# Mutating a nanobody against an Actinomycetes protein

The target is an unannotated protein from an Actinomycetes bacterium, possibly a single domain of it.

Target sequence: MQIPSVVPQATLVSRFPTSDMDLAFVVPEEVSAESVRATILQATPTDQQSGWVAAQVELFDVFRSEQLGLGLKSLAFSLRFQAFDRTLTDEEVTEVRLKIIDAVEQQHRGHLRS

Starting nanobody, numbered sequentially along the chain: QVQLVETGGGSVQAGDSLTLSCAASERISRLYYMGWYRQVPGKEREPVAALRVDDDRTNYADSVEGRFTISRDNAKNTMYLRMSSLKPEDTAVYYCAALRVTGTGRLDDYWGQGTQVTVSS

In silico complex, binder last:
């Protein structure tokens, strides 16, 4: 297991598995992918009571099609979460997913596609 | 469920104008997005015009820019497509469509039955 070797900040690398998900949001064309990524990161729990240690959020696709709708695009993100002290439960992951979905809706008028 | 009904299609000559209407069963002011699409037999359905409901921003396909105008009347619960300077290439079945945010926060789409527009030389 390789750990990045930069100066440690008294933060240990988690030994627990990641929880992974992909989310694709339909947003207005003018909404930047970076602003959505920032919103996702800000909606992720970071306090010590929650035990979450990291969130990795990476854009892996931008989809535009005439069938999606003029002036809209879809942004697909790969999300990875883990905790320092436990394996995240399905309920904990679902709670964070709902917070992320709500934040993207409120800040960017972004929505998952059925 | 949102039901959409198109009216106003018909046969006209090149250069004429025609206005399509789309009546909705629910308040259009509460939708996310409304638009017009068209389909020529043997080809994929393509978008023509779109209206974002929250800010009234409109978008048009390049082929109709400057000739078509999308609008709405919330009191009549109706969206319109005013088509001017019609060309034979505009001949198609025209569909009204909408996106609605569901109770779970996802987008669902709804479609009308289509109305035929035929433009003769």
């Amino acid at each position: 297991m390789q750990i990045p070797s930069v100066v440690p900040q008294a933060t240990l690398v988690s030994r627990f598995p990641t929880s992974d998900m992909d989310l694709a949001f339909v947003v207005p064309e003018e909404v930047s992918a970076e602003s959505v990524r920032a919103t996702i990161l800000q909606a992720t729990p970071t306090d010590q009571q929650s035990g979450w240690v990291a969130a990795q959020v990476e854009l892996f696709d931008v989809f535009r099609s005439e069938q999606l709708g003029l002036g809209l695009k879809s942004l697909a993100f790969s999300l990875r979460f883990q905790a320092f002290d436990r394996t995240l439960t399905d309920e904990e992951v679902t709670e964070v997913r709902l917070k992320i979905i709500d934040a993207v809706e409120q800040q960017h008028r972004g929505h998952l596609r059925s | 469920q949102v039901q959409l009904v198109e009216t106003g299609g018909g046969s006209v000559q090149a250069g004429d104008s025609l206005t399509l209407s789309c009546a909705a069963s629910e308040r259009i002011s509460r939708l996310y997005y409304m638009g017009w699409y068209r389909q020529v037999p043997g080809k994929e359905r393509e978008p023509v015009a779109a209206l974002r409901v929250d800010d009234d921003r409109t978008n048009y396909a390049d082929s109709v820019e400057g000739r078509f105008t999308i609008s709405r009347d919330n009191a009549k619960n109706t969206m319109y497509l005013r088509m001017s300077s019609l060309k034979p290439e505009d001949t198609a079945v025209y569909y009204c469509a909408a996106l609605r945010v569901t109770g779970t926060g996802r987008l669902d789409d709804y479609w009308g039955q289509g109305t035929q527009v035929t433009v003769s030389s």

All structures and outcomes here are computed, and none has been confirmed by experiment.

## N59I and L99M

What do N59I in CDR2 and L99M in CDR3 do to the starting design?

Prediction: The effect is positive, and both mutations are carried forward. N59 rests on target L70, while the more hydrophobic isoleucine also reaches G71. Flexible M99 settles against target L72, which L99 only grazed, and binder R52 gains a hydrogen bond to the G71 backbone. Better nonpolar packing may explain the gain, but neither mutation can be credited alone.

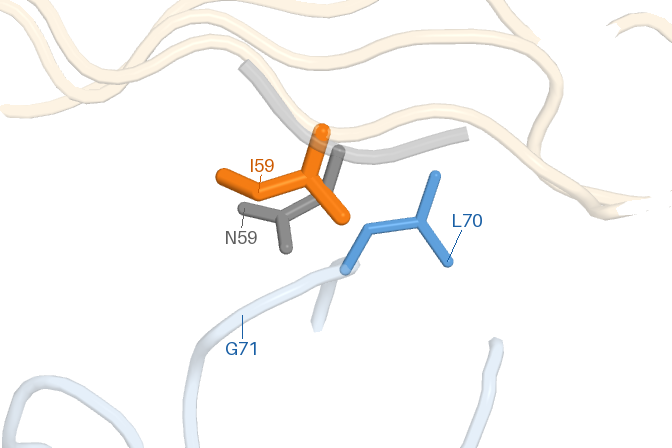
N59I beside target L70 and G71, with the old side chain gray, the new one orange and target residues blue. In every panel, a dashed line is a polar contact in that particular model; the description keeps to bonds found in a majority of the models.

## Y33A

How does Y33A, in CDR1, compare with the best design so far?

Prediction: It ranks far lower, with no reliable binding pose. Y33 lies against target G69 and L72 and hydrogen-bonds to the L70 backbone. Alanine probably leaves both jobs undone.

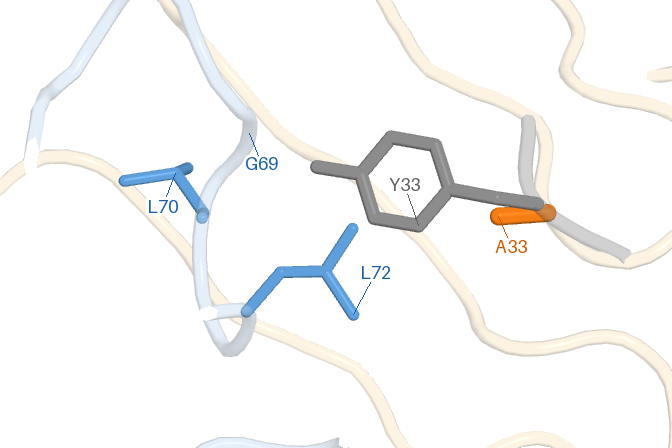
Y33A overlaid on the earlier pose, near target G69, L70 and L72.

## Y32R

What about the neighboring CDR1 mutation, Y32R?

Prediction: The calculation strongly disfavors it and cannot place the nanobody with confidence. Y32 touches target L72, R109 and H111 and hydrogen-bonds to the R109 backbone. Arginine lacks the aromatic ring and would bring positive charge near R109.

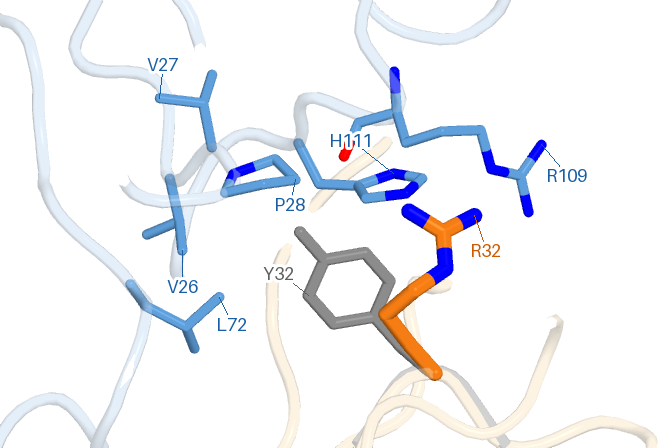
Y32R overlaid on the earlier pose, near target L72, R109 and H111.

## R106S

What happens with R106S in CDR3?

Prediction: The ranking hardly moves, so R106 stays. Serine keeps contact with target L112 but loses S114 and the hydrogen bond to the R113 backbone. It also removes a positive charge near target R97, which may offset those losses.

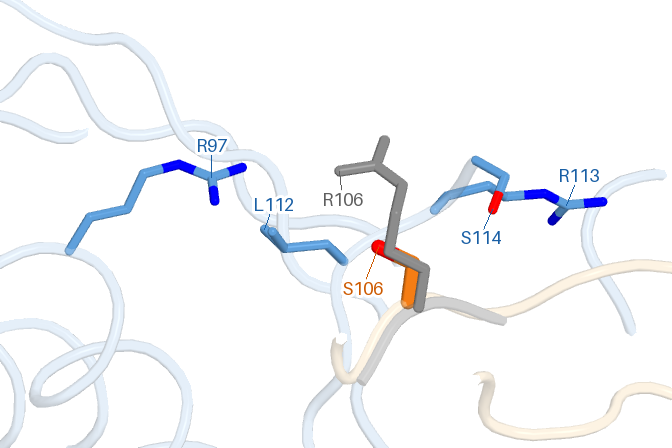
R106S with target R97, L112, R113 and S114.

## R52K

How does R52K fare in CDR2?

Prediction: It is expected to reduce affinity sharply. Lysine keeps the salt bridge to target E30, and binder R57 forms one too. However, position 52 loses its packing on P28 and its hydrogen bond to the G71 backbone, and binder I59 loses contact with G71. Arginine's broad guanidinium group apparently supplies more than charge.

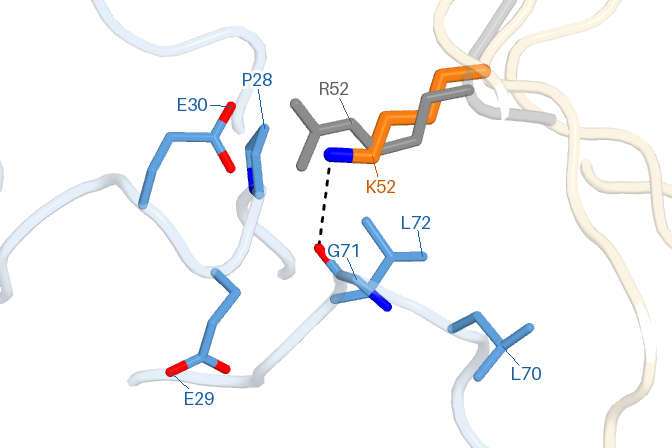
R52K with target P28, E30 and G71.

## L107W

What does L107W do in CDR3?

Prediction: The effect is strongly negative, leaving no dependable pose. L107 nestles against target V26, H111 and R113, while its backbone hydrogen-bonds to L112 and S114. The bulkier tryptophan may not fit without pulling those backbones apart.

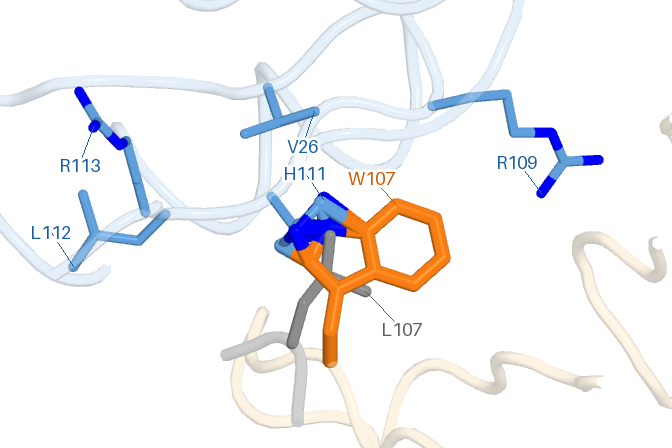
L107W with target V26, H111, L112 and R113.

## Y32Q

Back in CDR1, what is the effect of Y32Q?

Prediction: This mutant ranks much lower, and its placement is uncertain. Glutamine can hydrogen-bond but has no ring to lay against target R109 and H111. Because it is neutral, charge repulsion alone seems unable to explain this position's sensitivity.

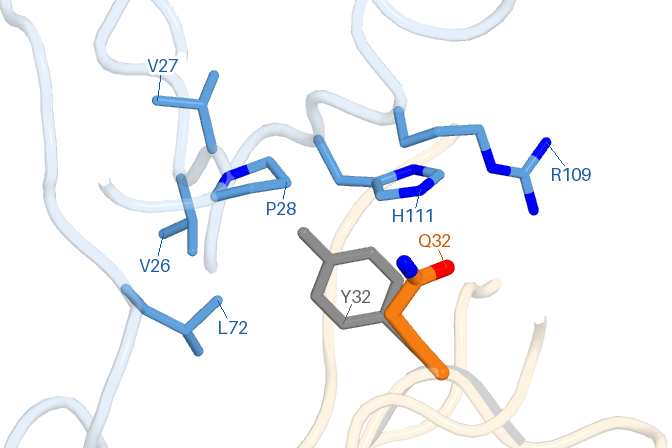
Y32Q overlaid on the earlier pose, near target L72, R109 and H111.

## Y33W

How does Y33W compare?

Prediction: It is heavily disfavored, and no convincing complex emerges. Tryptophan is aromatic, but it is larger and lacks tyrosine's hydroxyl. The site by target G69, L70 and L72 seems to need a particular shape and hydrogen-bond geometry.

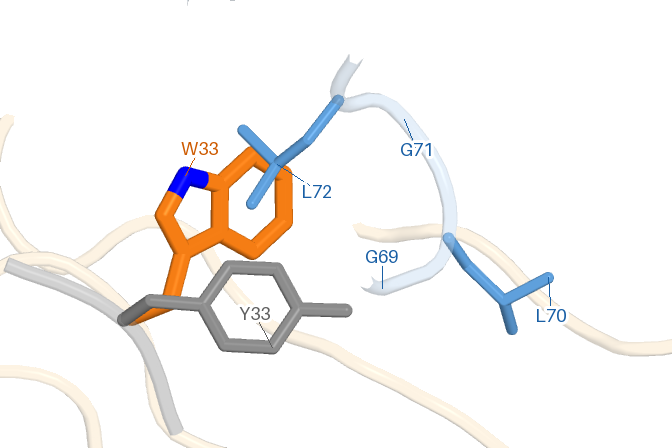
Y33W overlaid on the earlier pose, near target G69, L70 and L72.

## D54I and I59V

What follows from pairing D54I and I59V in CDR2?

Prediction: The effect is roughly neutral, and neither is kept. I54 still touches target R109 without aspartate's salt bridge, and the smaller V59 still covers L70 and G71. Binder Y32 loses contact with target L72, and binder A50 with L70. The salt bridge looks dispensable, although the mutations could mask each other.

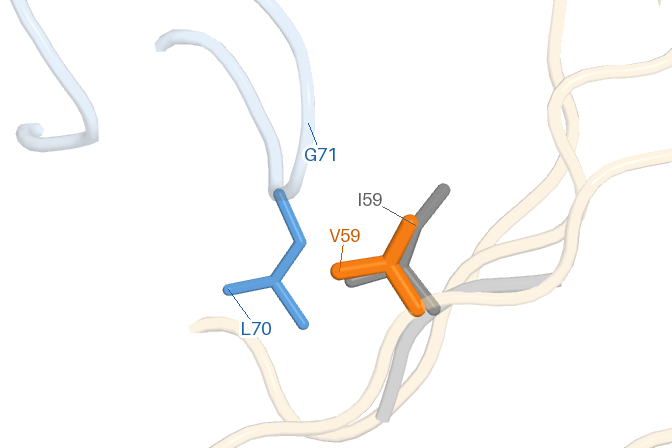
I59V with target L70 and G71.

## Y32K

What does Y32K do?

Prediction: Affinity is expected to fall steeply, and the pose is unresolved. Lysine replaces the ring against target L72, R109 and H111 with a flexible, charged chain. As with arginine and glutamine, the missing ring is a plausible cause.

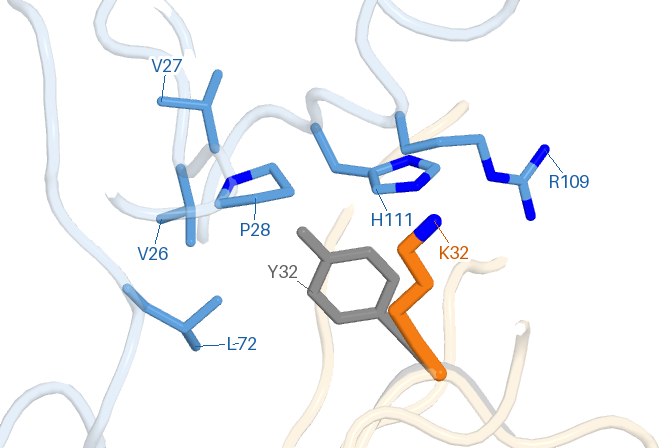
Y32K overlaid on the earlier pose, near target L72, R109 and H111.

## R52W and G105T

How do R52W in CDR2 and G105T in CDR3 fare together?

Prediction: The mutant ranks far lower. W52 spreads over target P28, G71, L72 and R109 but gives up the E30 salt bridge and G71 hydrogen bond. Binder R57 pairs with E30 while approaching the like-charged R109, and binder Y32, A50 and D54 each lose packing.

Where G105 only brushed target H111 and L112, threonine meets target I101 and forms a backbone hydrogen bond with L112. The new contacts apparently cannot cover the losses, though neither mutation is isolated.

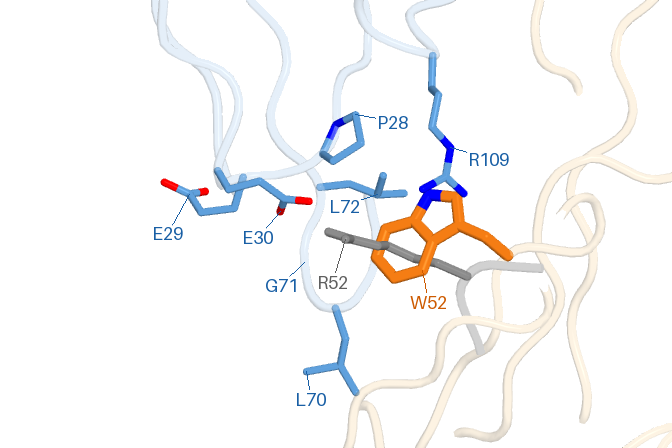
R52W with target P28, E30, G71, L72 and R109.

## Y33L and R52Y

What about Y33L in CDR1 with R52Y in CDR2?

Prediction: The pair is strongly disfavored, with no trustworthy pose. Leucine's side chain cannot hydrogen-bond to the target L70 backbone, and tyrosine cannot form a salt bridge with E30. Either loss could be responsible.

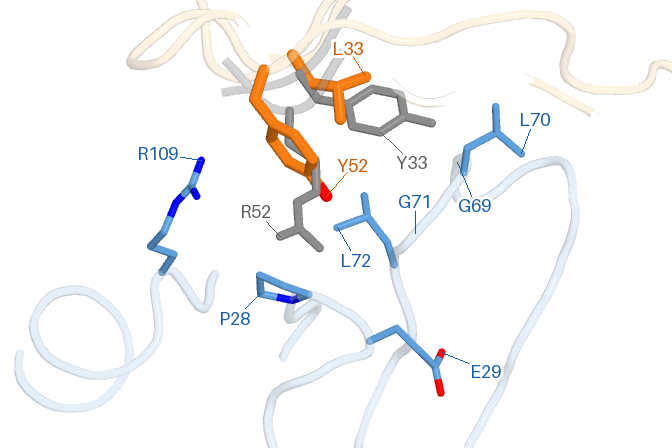
R52Y and Y33L with target P28, G69, L70, G71 and L72.

## R57V

What is the effect of R57V in CDR2?

Prediction: It ranks about level and is not adopted. In the best design so far, R57 only skims target E30, and valine makes no lasting contact. Binder R52 seems to be the partner that matters for E30.

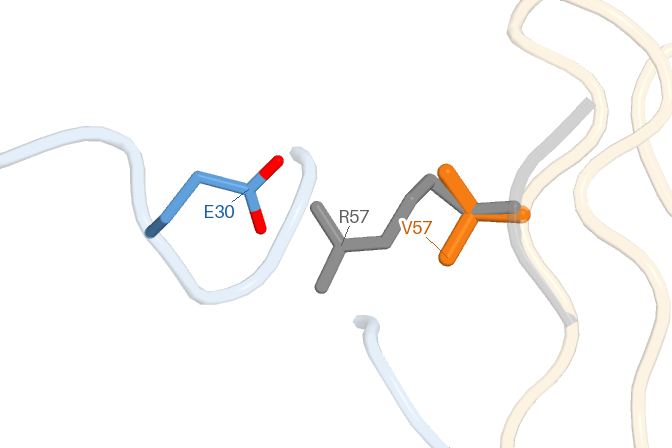
R57V with target E30.

## D54L

What does D54L do in CDR2?

Prediction: It is expected to enhance affinity and joins the best design so far. Leucine gives up the salt bridge to target R109, keeps the packing and gains a hydrogen bond through its backbone. Binder D55 no longer sits near the like-charged target E30, while binder Y32 loses contact with L72.

Leucine may suit the nonpolar stem of R109. The earlier isoleucine brought no gain, but it branches differently and came with I59V.

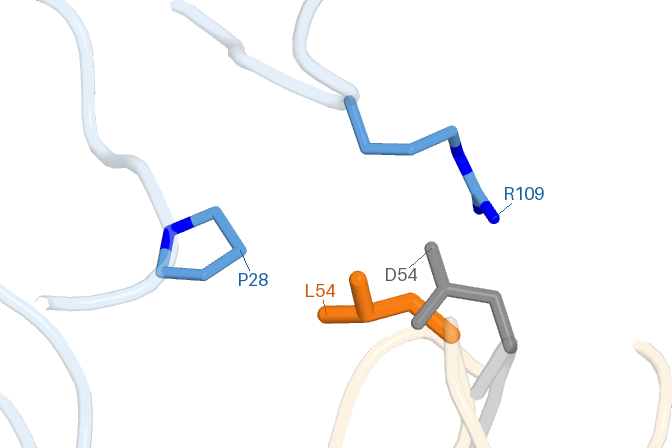
D54L with target P28 and R109.

## Y32K and M99R

On this new background, how do Y32K in CDR1 and M99R in CDR3 fare?

Prediction: The effect is strongly negative, with no credible pose. The mutant removes the ring against target R109 and H111 and puts a charge where M99 met the hydrophobic L72. Y32K was already heavily disfavored alone, so M99R's share is unknown.

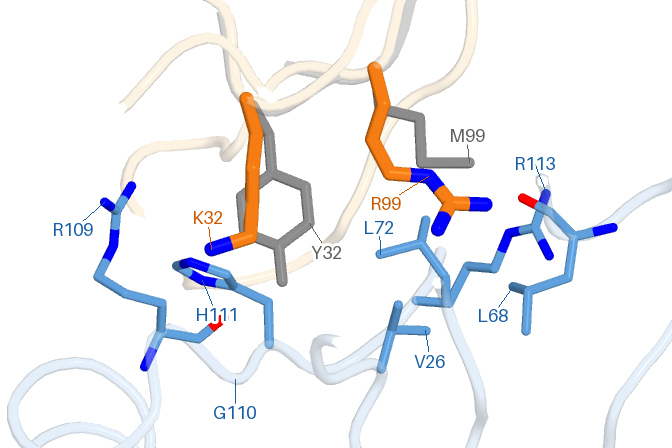
Y32K and M99R overlaid on the earlier pose, near target L72, R109 and H111.

## Y33G

What happens with Y33G?

Prediction: It ranks far below the best design so far and yields no settled pose. Glycine has no side chain to meet target G69, L70 and L72, and its flexibility may loosen CDR1.

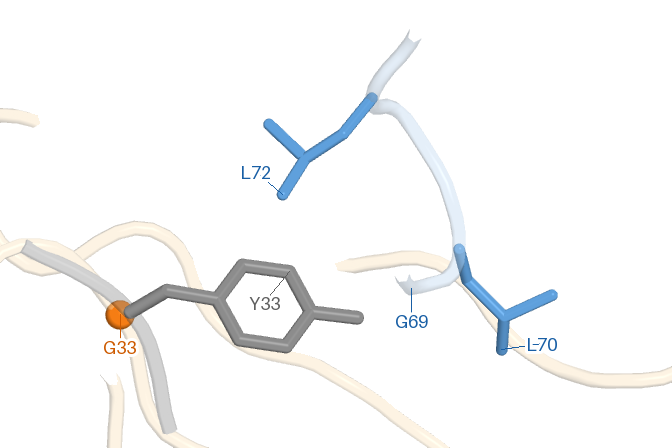
Y33G overlaid on the earlier pose, near target G69, L70 and L72.

## What this target wants

The best design overall carries D54L, N59I and L99M. It ranks higher than the start and has a confidently modelled interface.

Final sequence: QVQLVETGGGSVQAGDSLTLSCAASERISRLYYMGWYRQVPGKEREPVAALRVLDDRTIYADSVEGRFTISRDNAKNTMYLRMSSLKPEDTAVYYCAAMRVTGTGRLDDYWGQGTQVTVSS

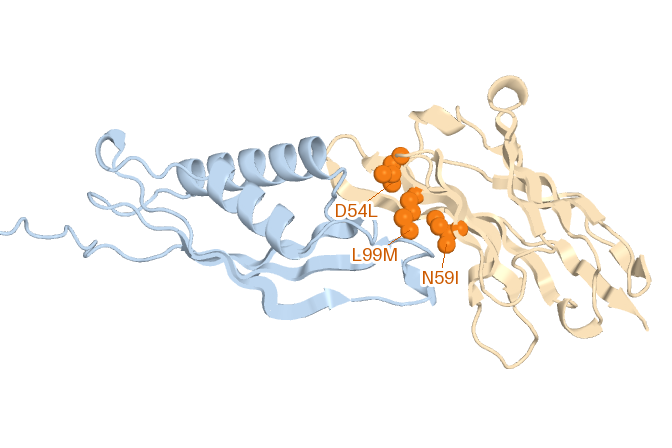
The final complex, with the target pale blue, the binder pale orange and side chains that differ from the start as orange spheres.

The predictions favor tyrosine at binder positions 32 and 33, each combining packing with a hydrogen bond to the target backbone. They favor arginine at 52, linking target P28, E30 and G71, and leucine at 107, where CDR3 pairs with the backbone of target L112 and S114.

Around these anchors, they favor nonpolar side chains: leucine at 54 against target R109, and I59 with M99 along target L70 to L72. Binder positions 57 and 106 appear more tolerant. The changes to avoid, by these calculations, are replacing either tyrosine, enlarging L107 to tryptophan, and exchanging R52, even for the similarly charged lysine.